# Substitutions in a minibinder against a putative chromosome partition protein

The target is a putative chromosome partition protein from Spirochaetales, possibly a single domain of it.

Target sequence: MIDIGTEEEKKPDDLTGMEPLAAKDYILQFITTLKLTEKQSEELESEERKWESRVSLASEKNEEALQKEARNELERVKAKRLTLKEEIAELGTQIENMRSQLPFLAARQRSIDPDLLEQELLIALGHMPGDEKIAATDREFSKLEKEKSAQDALEELKARMKKP

Starting binder sequence: MNDDEYLIFGFRALMKLRSRGVPVEILSPSELVQFAVLLERHGVGPDDIDSERVARAYEEFRRRR

Predicted complex (target, then binder):
Amino acid sequence: MIDIGTEEEKKPDDLTGMEPLAAKDYILQFITTLKLTEKQSEELESEERKWESRVSLASEKNEEALQKEARNELERVKAKRLTLKEEIAELGTQIENMRSQLPFLAARQRSIDPDLLEQELLIALGHMPGDEKIAATDREFSKLEKEKSAQDALEELKARMKKP
Amino acid sequence: MNDDEYLIFGFRALMKLRSRGVPVEILSPSELVQFAVLLERHGVGPDDIDSERVARAYEEFRRRR
Repeated sequence: MIDIGTEEEKKPDDLTGMEPLAAKDYILQFITTLKLTEKQSEELESEERKWESRVSLASEKNEEALQKEARNELERVKAKRLTLKEEIAELGTQIENMRSQLPFLAARQRSIDPDLLEQELLIALGHMPGDEKIAATDREFSKLEKEKSAQDALEELKARMKKP
Repeated sequence: MNDDEYLIFGFRALMKLRSRGVPVEILSPSELVQFAVLLERHGVGPDDIDSERVARAYEEFRRRR
């Protein structure tokens, strides 16, 4: 029997006992998987649109059996997207937990700069050096853009009310 | 499946082993894809990751390296 039946489960985001550089590479694998899972979720959004269109087409053609099969496929795609979204959230939490552990591992091996390890992870996550300022700025602009869009919609409504 | 889907599948299977206490090594992206192909040969699919079959595939994968 292969020794796979250890009674004790170790969480995937537990870095205890790992060398700091090996831990960095391990975290990078999670980040790679996160990015690919996000891409998968986006691709399934396109697939969902296709099946929505197929349901509509079958309905227009009075093809009851085809409509039923298209609805089944649509629900399957929706369920898979939901699963991927849950996995994306879990991966994100695991990555943050491991990032919090990495400095302690690096401190035990004084020749390793924990800030350089963190910078590599931030780059892999899609951050540039200094991205904290840029991300905050982006959030402020996103907020203003949403407020402008809402204000534009309100002004359009007001204009329509003046023209009965 | 494309290579991205194989990579995700191989990674998730490997993490399932880790969560059960099996010591697993860090695999490169190409190794994860190769492991995922071997998983399929052991009857494992991305929607049904059976821990025992994954462990058998992993031991075979390690022996071949």

All structures and binding effects described here were predicted by computation, and none was measured.

## Trial 1: D4W

D4W, in the binder's first helix, gave a far better predicted binder. The starting design had no reliable docked position, whereas W4 lay against target L36, T37, Q40 and L84 and hydrogen-bonded to T37. The large indole ring probably provided an anchor by covering the leucines. This variant became the parent sequence.

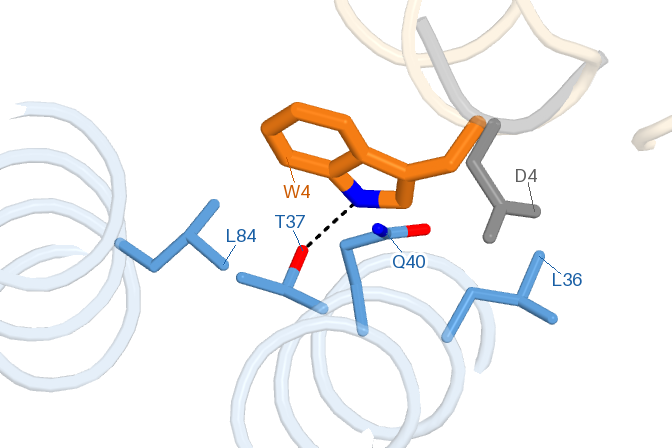
D4W near target L36, T37, Q40 and L84, with the old binder laid onto the new pose (old side chain gray, new one orange, target residues blue). The close-ups each come from a single predicted structure, whose polar contacts are dashed; some don't hold up in repeat predictions, and the text doesn't count them.

## Trial 2: P29D

Predicted affinity fell sharply with P29D, in the second helix. The proline had rested on target T32, and the variant had no dependable pose. Exchanging a rigid nonpolar ring for a charge may have disrupted that packing in this background.

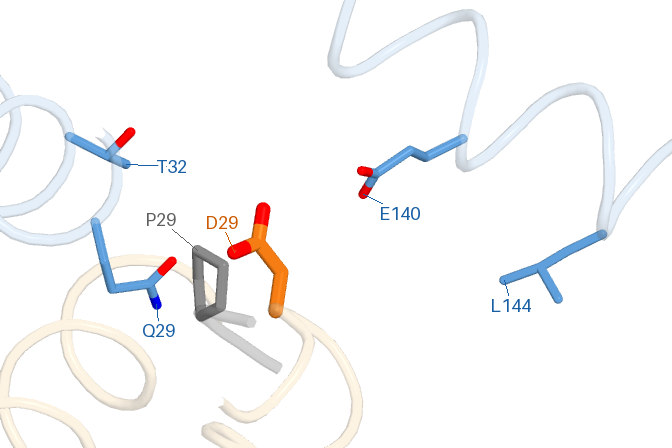
P29D with target Q29, T32, E140 and L144.

## Trial 3: L32M

L32M, also in the second helix, made a poorer predicted binder. Both leucine and methionine only grazed target Q29, so the local contacts did not explain the drop. Elsewhere, binder E5 lost its salt bridge to target K80.

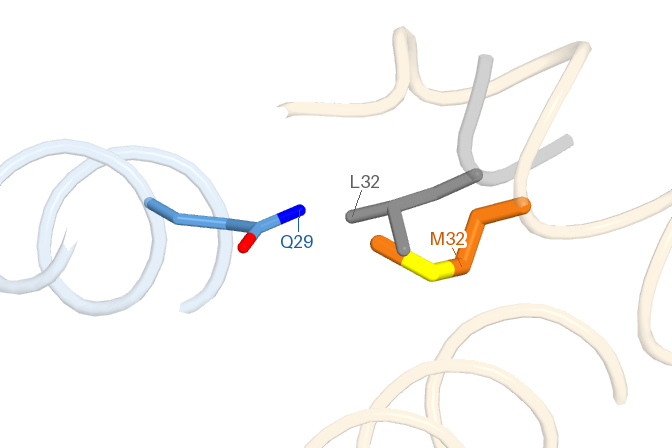
L32M beside target Q29.

## Trial 4: F11H

With F11H in the first helix, predicted affinity dropped steeply. F11 had packed against target F30, T33 and L91, a largely hydrophobic patch. The smaller, more polar histidine apparently could not replace it unaided, and the docking became uncertain.

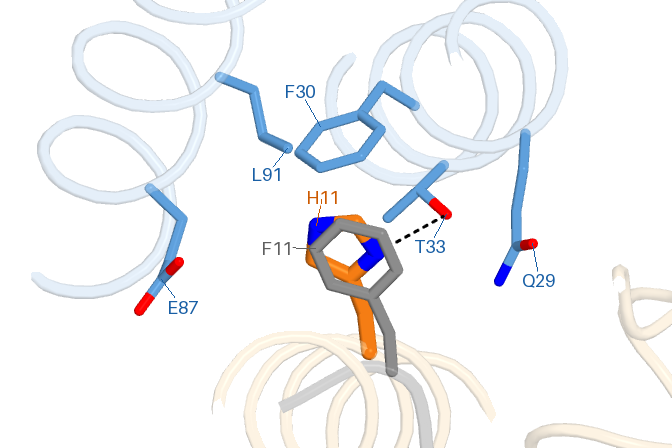
F11H among target Q29, F30, T33, E87 and L91.

## Trial 5: L7R

The first-helix substitution L7R produced a much poorer predicted binder. L7 had sat against target L36, and the arginine variant found no reliable placement. A long, charged side chain is probably ill suited to a leucine-to-leucine contact.

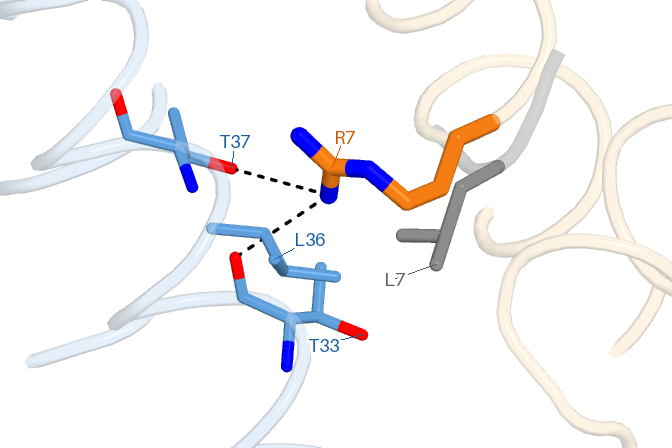
L7R near target T33, L36 and T37.

## Trial 6: F11H, P29D and V37R

Together, F11H, P29D and V37R left predicted affinity about level, although the first two had each lowered it sharply alone. The binder shifted. H11 packed against target Q29 and F30 and hydrogen-bonded to T33, while binder D29 brushed target Q29. Binder position 37 had no lasting contact before or after.

Binder W4 let go of target T37 and L84, but binder I8 reached target L36, and binder R18 hydrogen-bonded to the backbone of target P12. The new arrangement seemingly accommodated the polar residues. The parent sequence was retained.

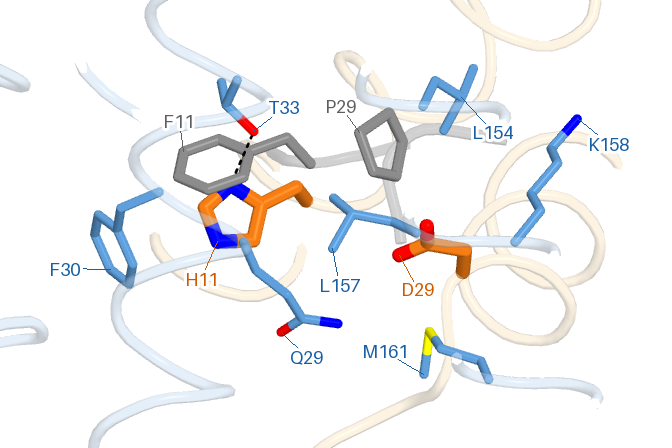
F11H and P29D with target residues including Q29, F30 and T33.

## Trial 7: I26A

Shortening a binder loop residue with I26A made little difference to predicted affinity. Alanine kept the contacts with target D25 and Q29 but lost Y26, suggesting that bulk was dispensable here. The salt bridge from binder E5 to target K80 vanished again, so its loss was unlikely to account alone for trial 3. The substitution was not kept.

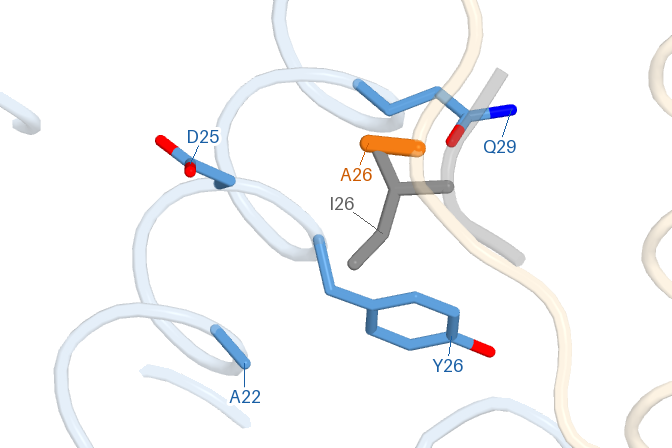
I26A near target A22, D25, Y26 and Q29.

## Trial 8: P23D

Predicted affinity rose with P23D, in the same loop. Neither residue touched the target persistently, but binder R20 and A55 now packed against target I4, and binder V22 against target I2. Removing the proline may have let the loop adjust to receive the target's N-terminal segment. The parent sequence now carried D4W and P23D.

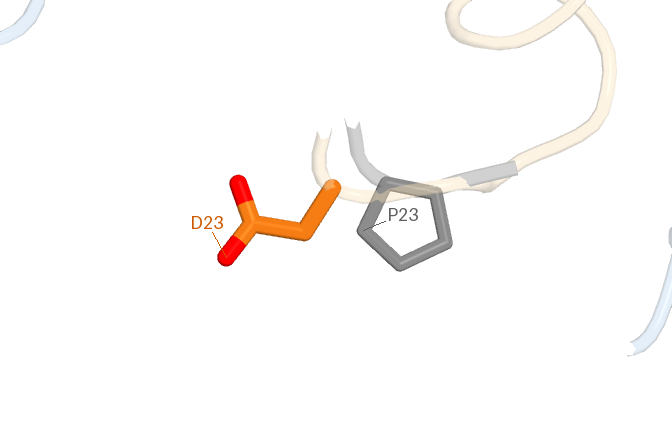
P23D, with no target residue close enough to be drawn.

## Trial 9: L7R

On the new parent sequence, L7R again cut predicted affinity severely. L7 had only lightly touched target T33 and L36, yet arginine left the binder without a settled pose. Even a lightly packed position may have little room for a bulky charge.

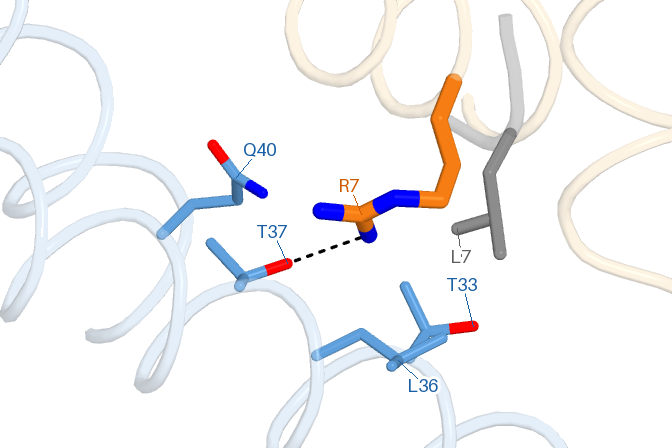
L7R with target T33, L36, T37 and Q40.

## Trial 10: L7I, F11Q, I26L and E59R

The combination of L7I, F11Q, I26L and E59R was a far poorer predicted binder and had no reliable docking. In the parent sequence, L7 had grazed target T33 and L36, F11 had covered target Q29, F30, T33 and L91, and I26 had met target D25, Y26 and Q29. Binder E59, in the third helix, had engaged target M1 and I2. Losing the aromatic ring and reversing a charge were both plausible causes, but no substitution could be singled out.

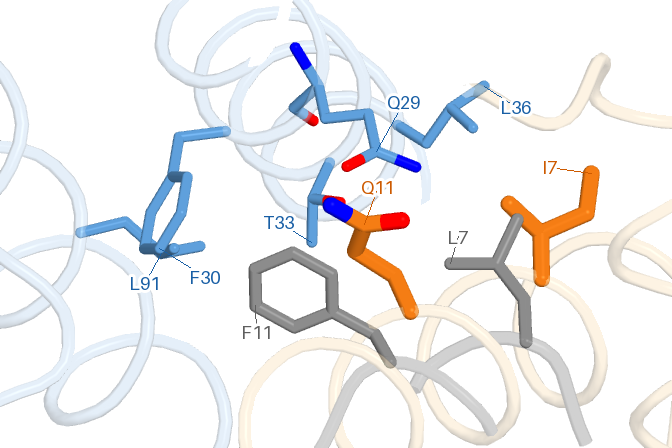
F11Q and L7I near target Q29, F30, T33, L36 and L91.

## Trial 11: P29D

P29D alone once more gave a much poorer predicted binder. The proline had been packing against target L36 as well as T32, a setting probably unfavorable to a carboxylate, and no trustworthy pose remained.

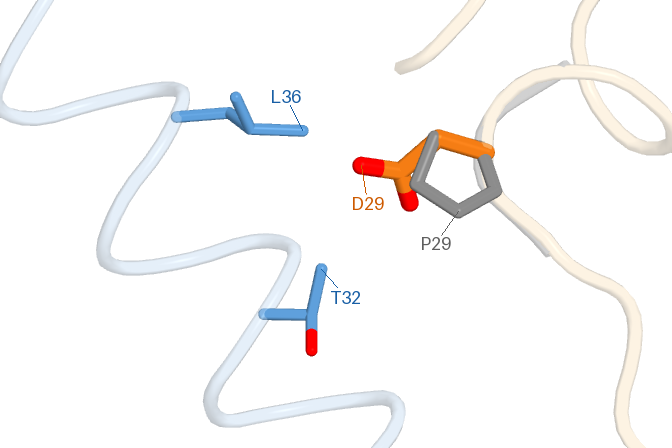
P29D near target T32 and L36, with the variant laid onto the earlier design's pose.

## Trial 12: W4D

Reverting binder position 4 with W4D caused a large fall in predicted affinity. The tryptophan had hydrogen-bonded to target T37 and packed against T37, Q40, L84 and E87. Without it the docking was uncertain, suggesting that this parent sequence still depended on the anchor.

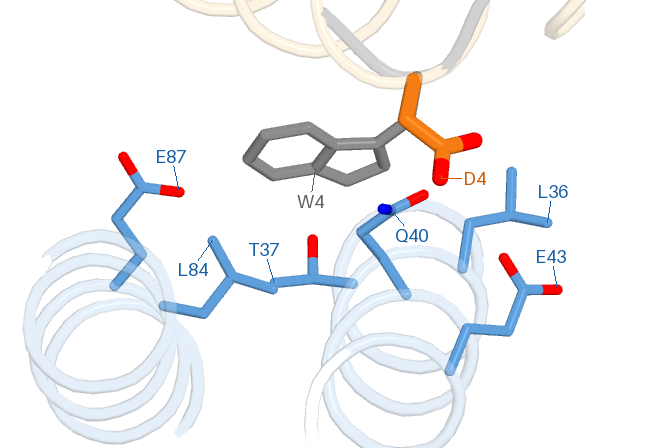
W4D near target T37, Q40, L84 and E87, with the variant laid onto the earlier design's pose.

## Trial 13: A55L

A55L, in the third helix, yielded a far poorer predicted binder. The alanine's methyl group had sat against target I4. Leucine probably overfilled that space, and the variant lacked a well-defined pose.

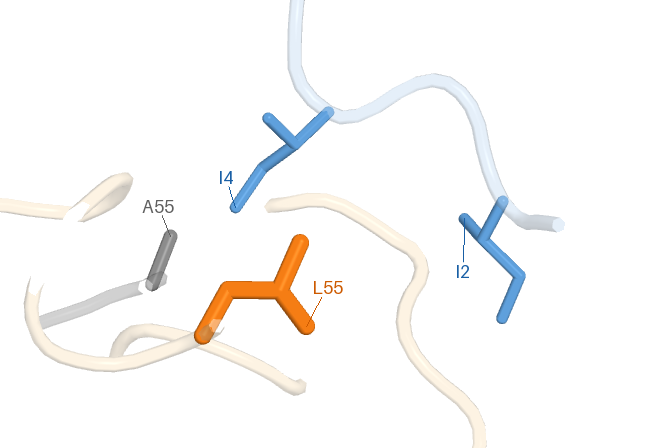
A55L beside target I2 and I4.

## Trial 14: E59R

Predicted affinity fell with E59R. Glutamate had packed against target M1 and I2 and hydrogen-bonded to the I2 backbone, while arginine held no lasting contact. Binder V22 and Y58 also lost target I2, and binder A55 lost target I4. A carboxylate can accept a backbone hydrogen bond as arginine's side chain cannot, which may have helped hold this segment in place.

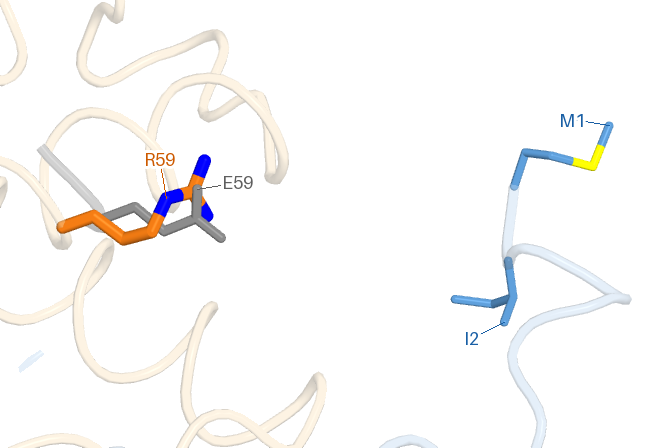
E59R beside target M1 and I2.

## Trial 15: W4D, F11H, E25L and D47E

W4D, F11H, E25L and D47E together made a better predicted binder, despite the steep falls seen with each of the first two alone. D4 packed against target L36 and formed a salt bridge with K39. H11 kept phenylalanine's contacts with target Q29, F30 and T33, gave up L91 and hydrogen-bonded to T33. In the binder's loops, E25L removed a faint contact with target Q29, and position 47 had no persistent partner either way.

Binder L7 gained packing on target T32 and L36, and binder I8 on target T33. Meanwhile binder I26 lost target Q29, binder P29 lost target L36, and binder E59 lost its backbone hydrogen bond. The first helix seemingly found another way to sit, though no single substitution could be credited. All four entered the parent sequence.

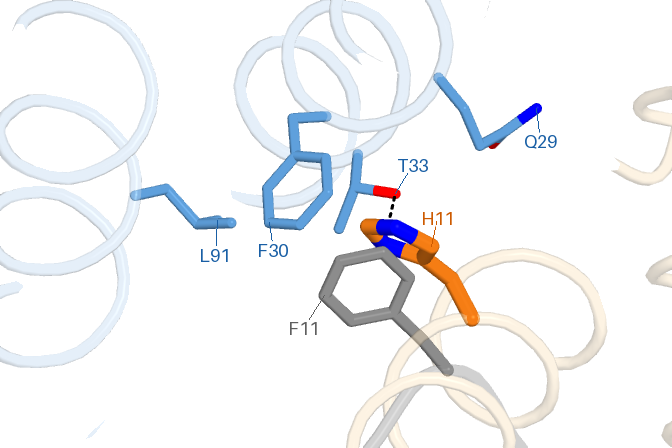
F11H with target Q29, F30, T33 and L91.

## Trial 16: R20A, P29D and R62L

Predicted affinity rose when R20A, P29D and R62L were combined. In the first helix, A20 packed against target I4, where R20 had by then no stable contact. Binder P29 had also come free of the target, and its replacement D29 hydrogen-bonded to target Q29. In the third helix, R62L removed a glancing contact with target I2.

Binder R56 and E59 gained hydrogen bonds to the backbone of target I2, with E59 also packing against it, while binder L7 lost target T32 and binder I26 lost target D25. Firmer contact with the N-terminal segment may explain the rise, but the individual contributions were not separated. All three joined the parent sequence.

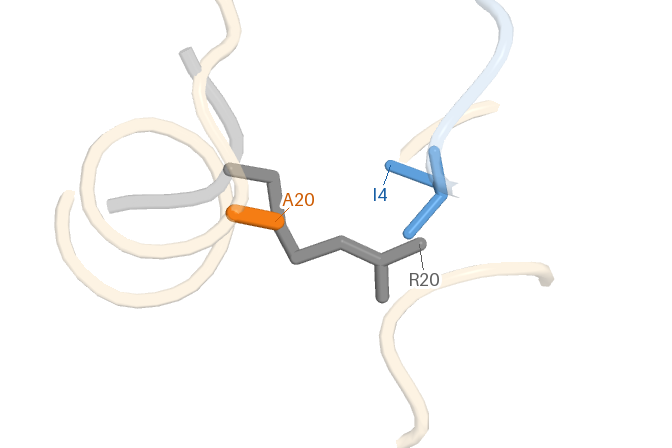
R20A beside target I4.

## Trial 17: G10A

G10A, in the first helix, was a much poorer predicted binder, with no reliable pose. Glycine had made no steady contact with the target, so the contacts offered no explanation. The added methyl group may have crowded the binder's own packing.

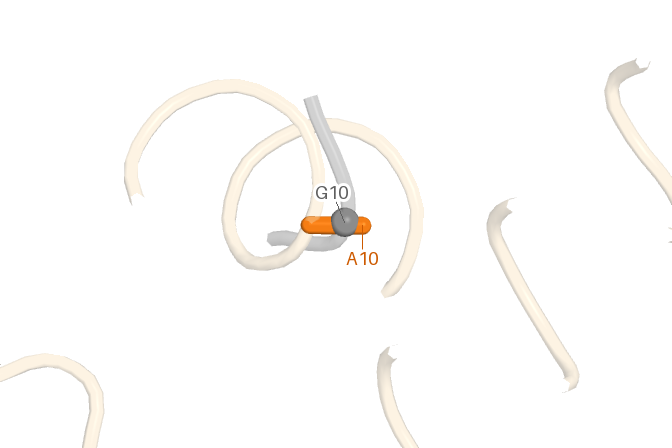
G10A, with no target residue close enough to be drawn.

## Trial 18: L32M

On this parent sequence, L32M left predicted affinity essentially unchanged. Leucine's packing against target Q29 dwindled to a light touch with methionine, while binder I26 regained target D25. Methionine showed no advantage in either background and was not adopted.

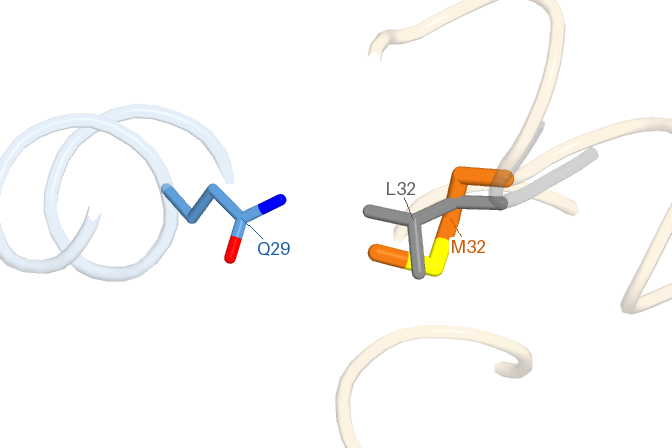
L32M next to target Q29.

## What the predictions favor against this target

The best design came from trial 16. It was a far better predicted binder than the start and had a confidently modelled interface. It carried F11H, R20A, P23D, E25L, P29D, D47E and R62L, with position 4 back to aspartate.

Final binder sequence: MNDDEYLIFGHRALMKLRSAGVDVLILSDSELVQFAVLLERHGVGPEDIDSERVARAYEEFLRRR

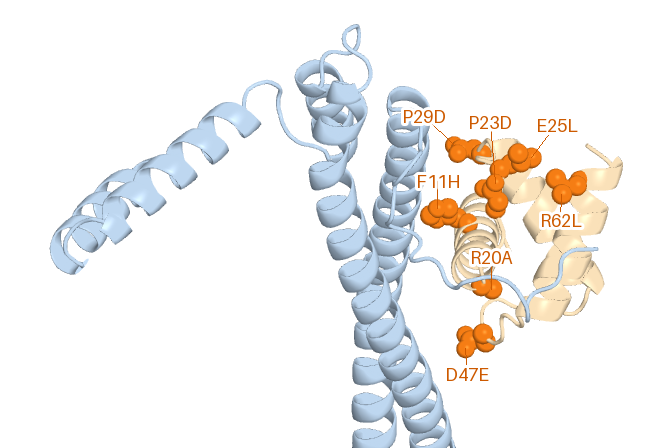
The final complex, with the target pale blue, the binder pale orange and side chains that differ from the start shown as orange spheres.

The predictions favor a first helix that lays nonpolar side chains along the target's helical face: binder L7 and I8 against target L36, and binder M15 against target P12, Y26 and F30. Polar partners surround this packing. In the final model, binder H11 and D29 hydrogen-bonded to target T33 and Q29, respectively, and binder R18 to target Y26 and the backbone of P12 and D14. Salt bridges joined binder D4, R12 and E47 to target K39, E87 and K80, respectively.

They also favor a close fit around the target's N-terminal I2 and I4, with small side chains at binder positions 20 and 55, nonpolar packing from binder V22 and Y58, and backbone hydrogen bonds from binder R56 and E59. Aspartate at binder position 23 appeared to help indirectly.

The predictions disfavor arginine at binder positions 7 and 59, leucine at 55 and even alanine in place of G10. Binder positions 4, 11 and 29 depend on context: W4D, F11H and P29D each lowered predicted affinity sharply alone, yet all appeared in the best design, so they are favored only alongside accompanying substitutions.